Engineer: The target is ribonuclease Z from a Flavobacteriales bacterium, and the binder is a 93-residue minibinder.

Target: MKIEHSENFVIVKKDTNQLENFIISLETKINNQLRDKNMIIDLLDFSELTSDLLKLFLKLIVICQKSNNSFVIVNNHINLNEVSDEMMVVPTIQEAKDIVEMEIIERELGM

Starting binder: DEEREFRKEIAEFILEVLEALRDLNEEIEDEEREEYIAEFKEILKEIRKEWRKYNKGIDINSEEYEEAFEEIFEEYQDVKSVIEELIEELENQ

Modelled complex:
Amino acid sequence: MKIEHSENFVIVKKDTNQLENFIISLETKINNQLRDKNMIIDLLDFSELTSDLLKLFLKLIVICQKSNNSFVIVNNHINLNEVSDEMMVVPTIQEAKDIVEMEIIERELGM
Amino acid sequence: DEEREFRKEIAEFILEVLEALRDLNEEIEDEEREEYIAEFKEILKEIRKEWRKYNKGIDINSEEYEEAFEEIFEEYQDVKSVIEELIEELENQ
């Protein structure tokens, strides 16, 4: 996996790893090196992503929710109508950055 | 590509409203102003929730999507205008 650090978030890109191995590694990092970070998960290279596979991220979403951090998934192949309401999936990295910035301000305002 | 521009436009507008509200919240210590900000926070939160829910149920290339965006954009524009007027009044005191 490739990790890009920014002031308000980190972007984690899935590379050649199998999805299940990616999620295990991501969970380990979220609990350690990436603790308390707003997360953008770049899945743009994963054209086989389905709503069932997205459910594998639910545990990680809960971890970030408990620490008041954003968790935004980036993929432009999935049908958004099939994505559950508790998941934030957007088609571009820029939209993910915008969502994270929105959520930071909303948390500052008690929203 | 047209869809991408609409989504970018609504996202940028939401950010502009949130930034204006944050500026207002930082400048206010008056109890009445805090009540106005609390009201605007709830309105903006509901509009954002409805946009997400509505957007998931509509084909992004449809006329229905374009109409929903226009309506939501007008709602946000109205809220932003009220917030900006309030900030200007506070700065002129």

How does it sit?

Analyst: Two binder helices lie against the target's acidic C-terminal region. Helix 1 follows target Glu95 through Leu109, while helix 2 reaches from the target's tip back to its loop around Asp85. All structures and binding effects here are computed and would need experiments to confirm them. Residues we name from 79 upward are the target's; lower ones are the binder's. Each mutant is compared with the template, the best design so far.

Engineer: What about L21V with K41M? Both old residues touch target Leu109, and Lys41 also hydrogen-bonds to its backbone and contacts Met111.

Analyst: This mutant is predicted to bind more weakly. The packing partners remain, but methionine cannot donate that hydrogen bond. The lost bond or the shorter valine could be responsible.

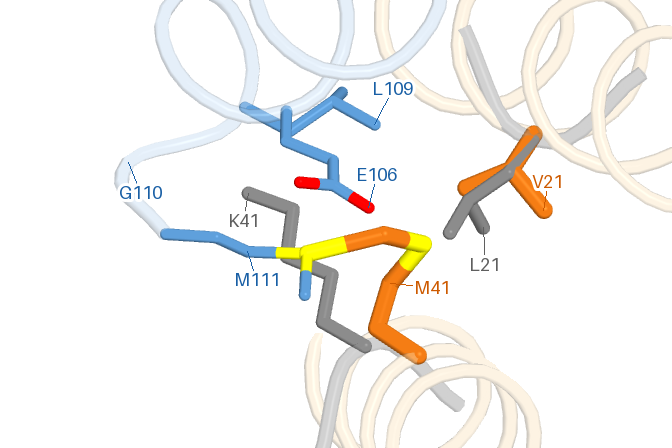
K41M and L21V near target Leu109 and Met111, with old side chains gray, new ones orange and target residues blue. Throughout, dashed lines are the polar contacts of just the one model drawn; the text goes by what most predictions agree on, which may be fewer bonds.

Engineer: And R22K with G57A? Arg22 lies against target Ile105 and pairs with Glu108; Gly57, in a loop, grazes Asn81.

Analyst: Predicted binding is tighter, so this becomes the template. Lys22 keeps the salt bridge, Glu19 takes over touching Ile105, and Ala57 has no steady contact. Arg7 gains Pro91, and Arg52 bonds to Asp85's backbone. Alanine may stiffen the loop, but neither swap is isolated.

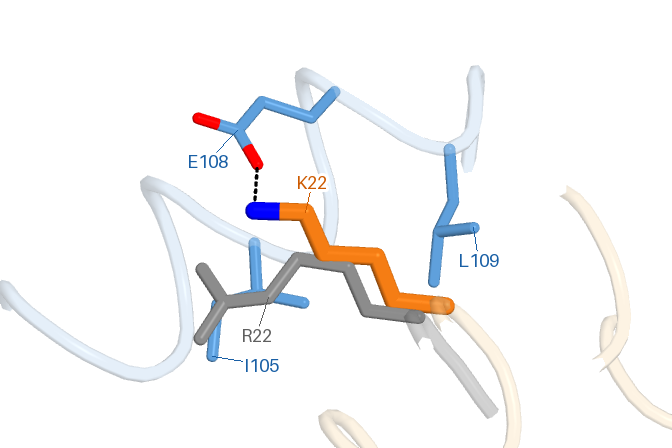
R22K beside target Ile105, Glu108 and Leu109.

Engineer: K8Q and E46A replace residues in helices 1 and 2 that have no steady target contact. What happens?

Analyst: The mutant is predicted to bind more tightly, and both swaps carry forward. Gln8 brushes target Gln94, Ala46 stays out of contact, and Lys56 gains Leu80. These small changes don't clearly explain the result.

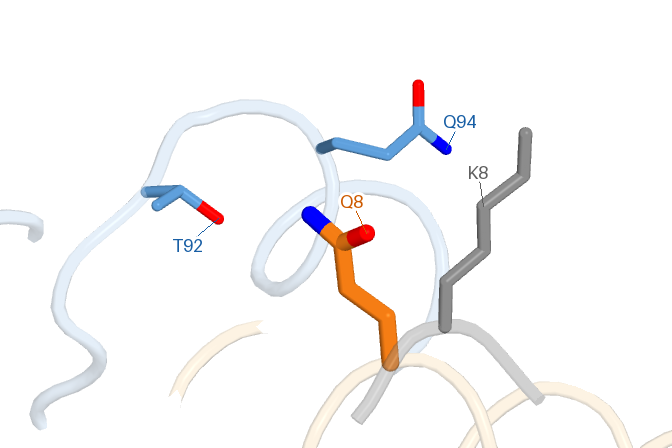
K8Q near target Thr92 and Gln94.

Engineer: How about L18K with L21V? Leu18 nestles among target Met102, Ile105, Glu106 and Met111, and Leu21 rests on Leu109.

Analyst: It is expected to bind more weakly. The binder shifts, both positions lose contact, and Arg7 and Ala11 lose their partners, though Leu44, Trp51 and Tyr65 find new ones. A charge probably suits this largely nonpolar patch poorly.

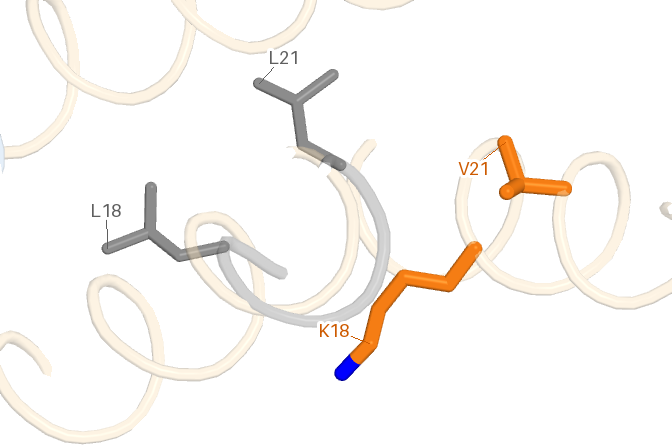
L18K and L21V, with the old binder overlaid on the new pose and no target residue near enough to draw.

Engineer: What if those leucines, on the same target patch, get L18V and L21Q?

Analyst: The prediction is for much weaker binding. The binder sits differently, with neither residue in steady contact. Valine is shorter and glutamine polar, so together they likely cover the patch badly.

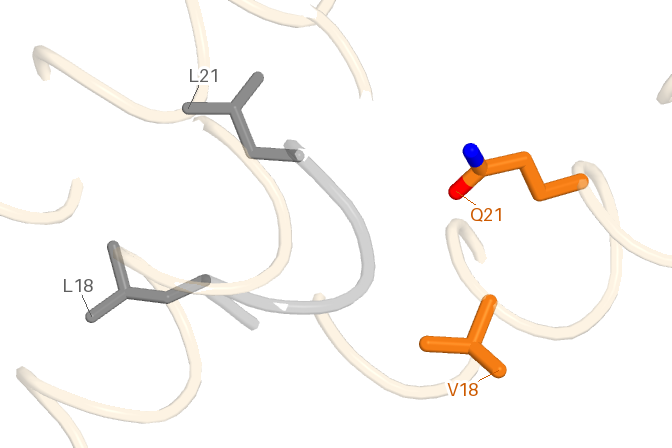
L18V and L21Q, with the old binder superimposed on the new pose and no target residue within drawing range.

Engineer: Consider R4E with N25Q. Arg4 grazes target Thr92, and Asn25 touches Leu109.

Analyst: Predicted binding is essentially unchanged, and the template stays. Both contacts persist, suggesting these edge positions tolerate a reversed charge and a longer amide, respectively.

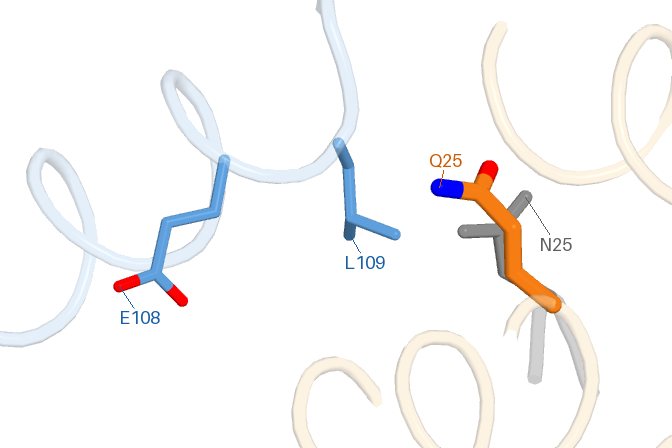
N25Q beside target Glu108 and Leu109.

Engineer: What about L15I with N61P? Leu15 meets target Asp98, Glu101 and Met102; Asn61 is a loop residue without steady contact.

Analyst: This one is predicted to bind more tightly and becomes the template. Ile15 keeps the same partners, and Pro61 has none. Ile58 now reaches Asn81, while Arg7 leaves Pro91. Proline may settle the loop, or isoleucine may fit better.

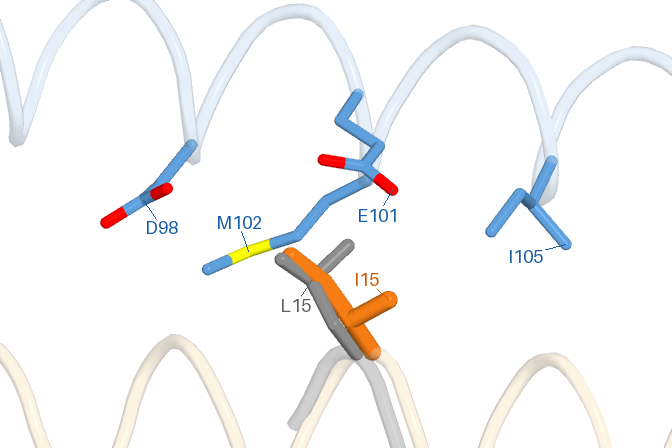
L15I among target Asp98, Glu101, Met102 and Ile105.

Engineer: And K56R with D59N? Lys56 touches target Leu80, bonds to the backbones of Asn81 and Val83, and pairs with Asp85. Asp59, in the loop, has no steady partner.

Analyst: The mutant is predicted to bind far more weakly. Arg56 keeps the salt bridge and bonds to the Leu80 and Val83 backbones, but Asn81 loses both its backbone bond and Ile58. Asn59 makes no steady contact. Together the swaps may disturb the loop.

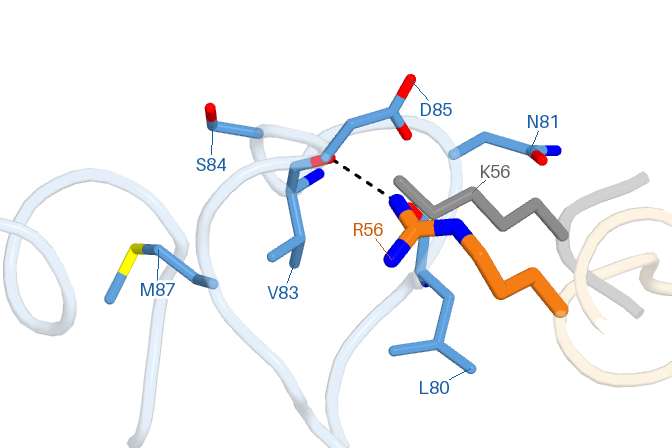
K56R beside the target stretch from Leu80 to Met87.

Engineer: Now I10A with E19K. Ile10 has no steady target contact; Glu19 touches Ile105 and sits near the like-charged Glu101.

Analyst: Binding is predicted to be much weaker. Lys19 does form a salt bridge with Glu101 and keeps Ile105, but Lys56 loses Leu80. Ala10 might undermine the binder's own packing; the contacts leave the cause unclear.

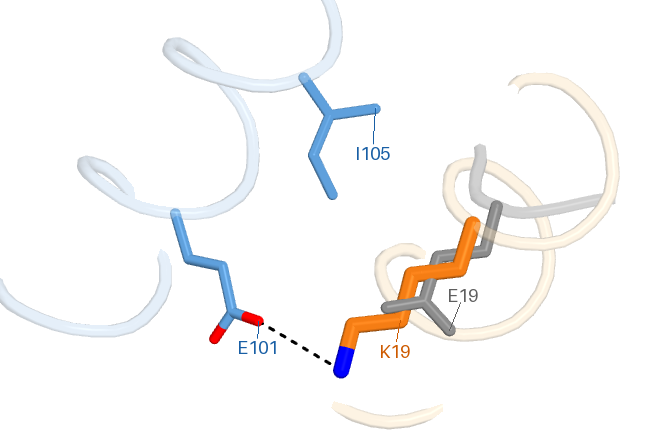
E19K next to target Glu101 and Ile105.

Engineer: What of R4T with D59N? Arg4 only skims target Thr92, and Asp59 lacks a steady partner.

Analyst: It is predicted to bind about as tightly as the template, which stays. Thr4 still skims Thr92, Arg7 regains Pro91, and Glu12 nears the like-charged Asp98. D59N appears tolerable in this pairing.

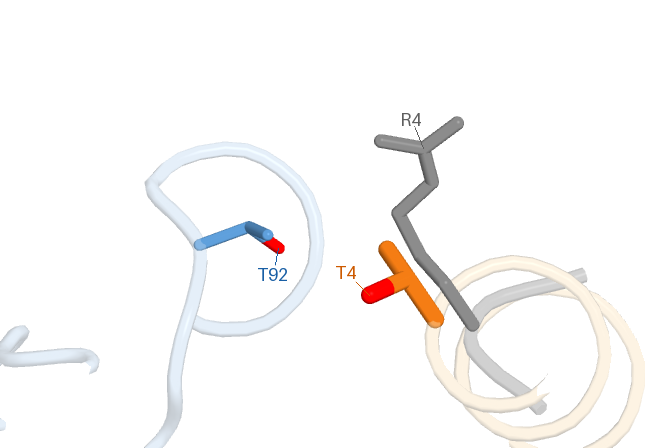
R4T near target Thr92.

Engineer: Suppose K56R comes with E71G. Lys56 holds the target's Leu80 to Asp85 stretch, and Glu71, in helix 3, has no steady contact.

Analyst: Predicted binding hardly moves, so the template stands. Arg56 bonds to the Leu80 and Val83 backbones and pairs with Asp85. Arginine can apparently serve here, so the earlier drop may reflect its combination with D59N.

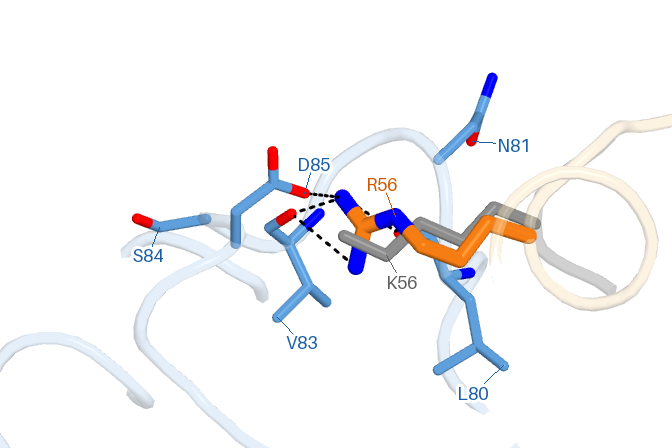
K56R facing target Leu80, Asn81, Val83 and Asp85.

Engineer: How about I58V with D59N? Of these loop neighbours, only Ile58 touches the target, at Asn81.

Analyst: Much weaker binding is predicted. Val58 loses Asn81 and Arg7 loses its packing on Glu95, although Arg48 and Trp51 gain contacts. Since D59N was tolerated beside R4T, the shorter valine is the likelier cause, perhaps worsened by its neighbour.

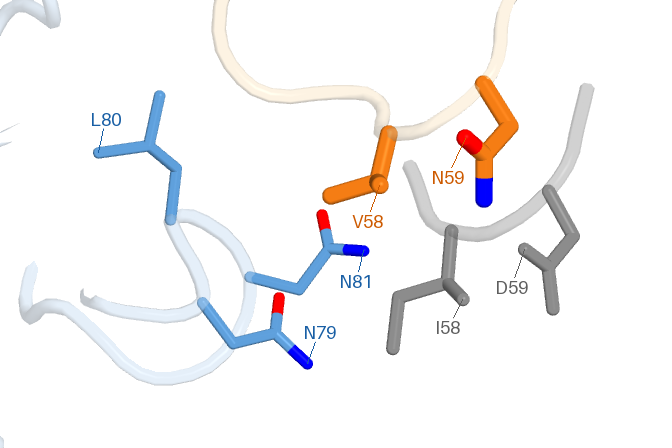
I58V and D59N near target Asn79, Leu80 and Asn81.

Engineer: And R52D with K56R? Arg52 bonds to target Asp85's backbone and lies on Met88, while Lys56 grips Leu80 through Asp85.

Analyst: The pair is predicted to bind more weakly. Asp52 only grazes Met88, and Arg56 trades the lysine's contacts for a bond to Met87's backbone. A short, negative side chain near Asp85 plausibly upsets this network.

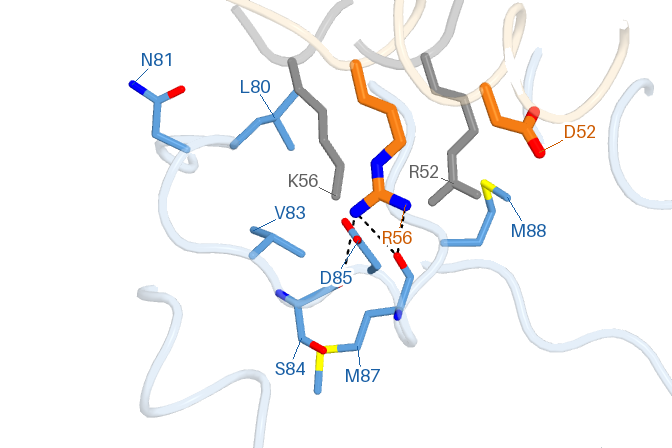
R52D and K56R by target Asp85, Met87 and Met88.

Engineer: R7Q with E19Q removes two charges. Arg7 pairs with target Glu95; Glu19 touches Ile105 near Glu101. What follows?

Analyst: Weaker binding, by the prediction. The glutamines merely brush Glu95 and Ile105, and Lys56 loses Leu80. Losing the salt bridge and packing may outweigh any relief from repulsion.

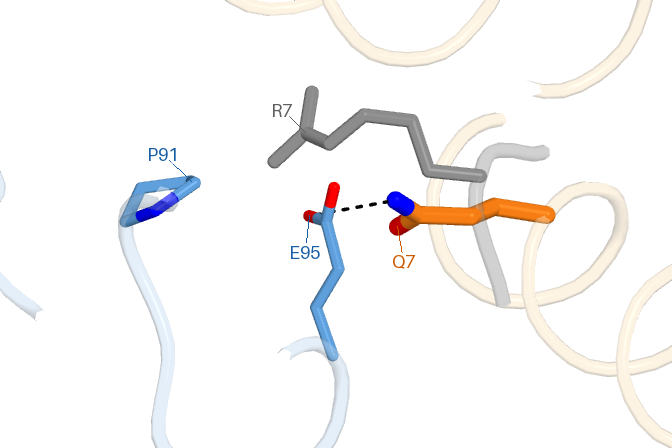
R7Q near target Pro91 and Glu95.

Engineer: What about R4E with I15M? Arg4 grazes target Thr92, and Ile15 sits on Asp98, Glu101 and Met102.

Analyst: This is predicted to bind far more weakly. Glu4 settles against Thr92, Met15 exchanges Asp98 for Ile105, and Arg48 gains Glu103. R4E looked harmless earlier, which points to methionine fitting less well than branched leucine or isoleucine.

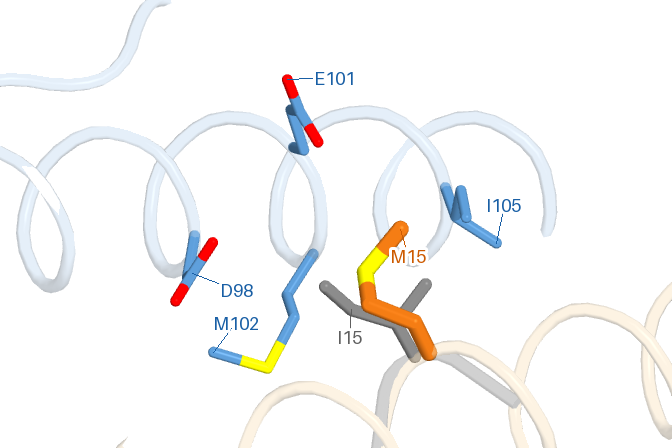
I15M among target Asp98, Glu101, Met102 and Ile105.

Engineer: And L18M with L21M? Leu18 contacts target Met102, Ile105 and Glu106, and Leu21 contacts Leu109.

Analyst: Predicted binding is far weaker, and the placement is too uncertain to read contacts from. Methionine is nonpolar too, so leucine's shape probably matters at one or both positions.

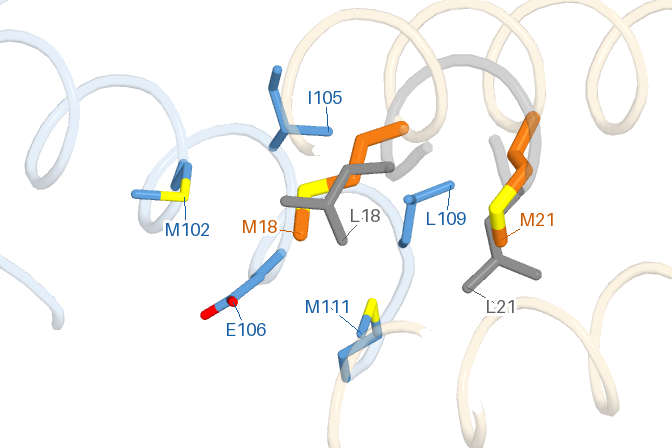
L18M and L21M with target Met102, Ile105, Glu106 and Leu109.

Engineer: How do I14V and L21V fare? Ile14 rests on target Met102, and Leu21 on Leu109.

Analyst: The mutant is expected to bind much more weakly. Both valines keep those partners, Leu44 gains Met111, and Lys56 loses Leu80. Each side chain is a carbon smaller, so looser packing is a plausible cause.

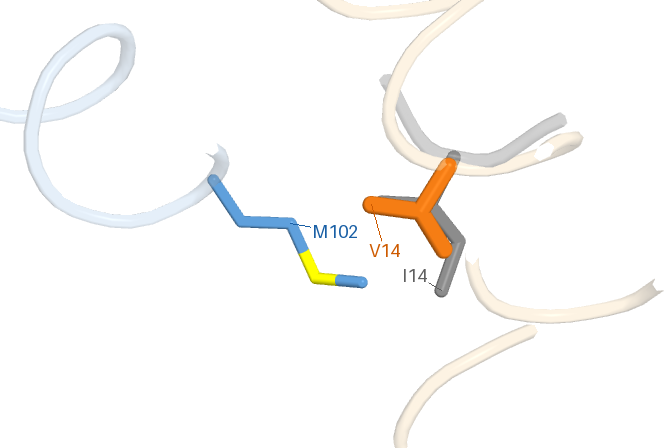
I14V beside target Met102.

Engineer: What about Q8R with R52V? Gln8 brushes target Gln94; Arg52 holds Met88 and Asp85's backbone.

Analyst: It is predicted to bind far more weakly. Arg8 gains Gln94 packing and an Asp98 salt bridge, and Trp51 meets Ile99. But Val52 loses contact, Lys56 loses its Val83 bond, and Ile58 leaves Asn81. As with R52D, removing this arginine seems to loosen the hold on the target loop.

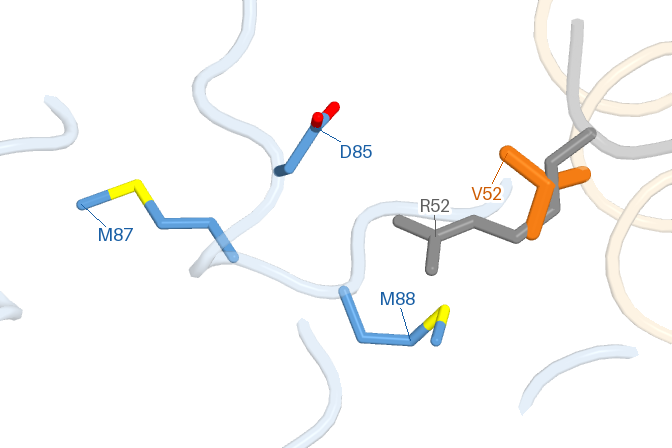
R52V near target Asp85, Met87 and Met88.

Engineer: Which design comes out best?

Analyst: The template carrying K8Q, L15I, R22K, E46A, G57A and N61P. It is predicted to bind far more tightly than the start, with a confidently modelled interface.

Final binder: DEEREFRQEIAEFIIEVLEALKDLNEEIEDEEREEYIAEFKEILKAIRKEWRKYNKAIDIPSEEYEEAFEEIFEEYQDVKSVIEELIEELENQ

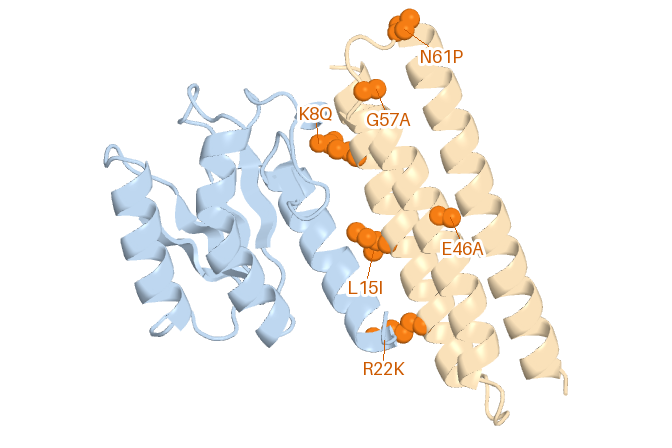
The final complex, with the target pale blue, the binder pale orange and changed side chains as orange spheres.

Engineer: So what does this target want?

Analyst: The predictions favor branched nonpolar side chains along helix 1: Ile14 and Ile15 on target Met102, Leu18 between Met102 and Ile105, and Leu21 on Leu109. Positive residues surround them, with Arg7 on target Glu95, Lys22 on Glu108, Arg48 on Glu106 and Lys41 on Leu109's backbone. Arg52, Lys56 and Ile58 hold the target's Leu80 to Met88 stretch, while binder positions 4 and 25 look tolerant.

Because swaps came in pairs, individual roles remain inferences. Still, the predictions argue against shrinking the central nonpolar residues, making them polar or replacing them with methionine, and against giving up Arg52 or shortening Ile58. An added salt bridge is not enough in itself: the mutants with Lys19 and Arg8 both gain one and are predicted to bind far more weakly.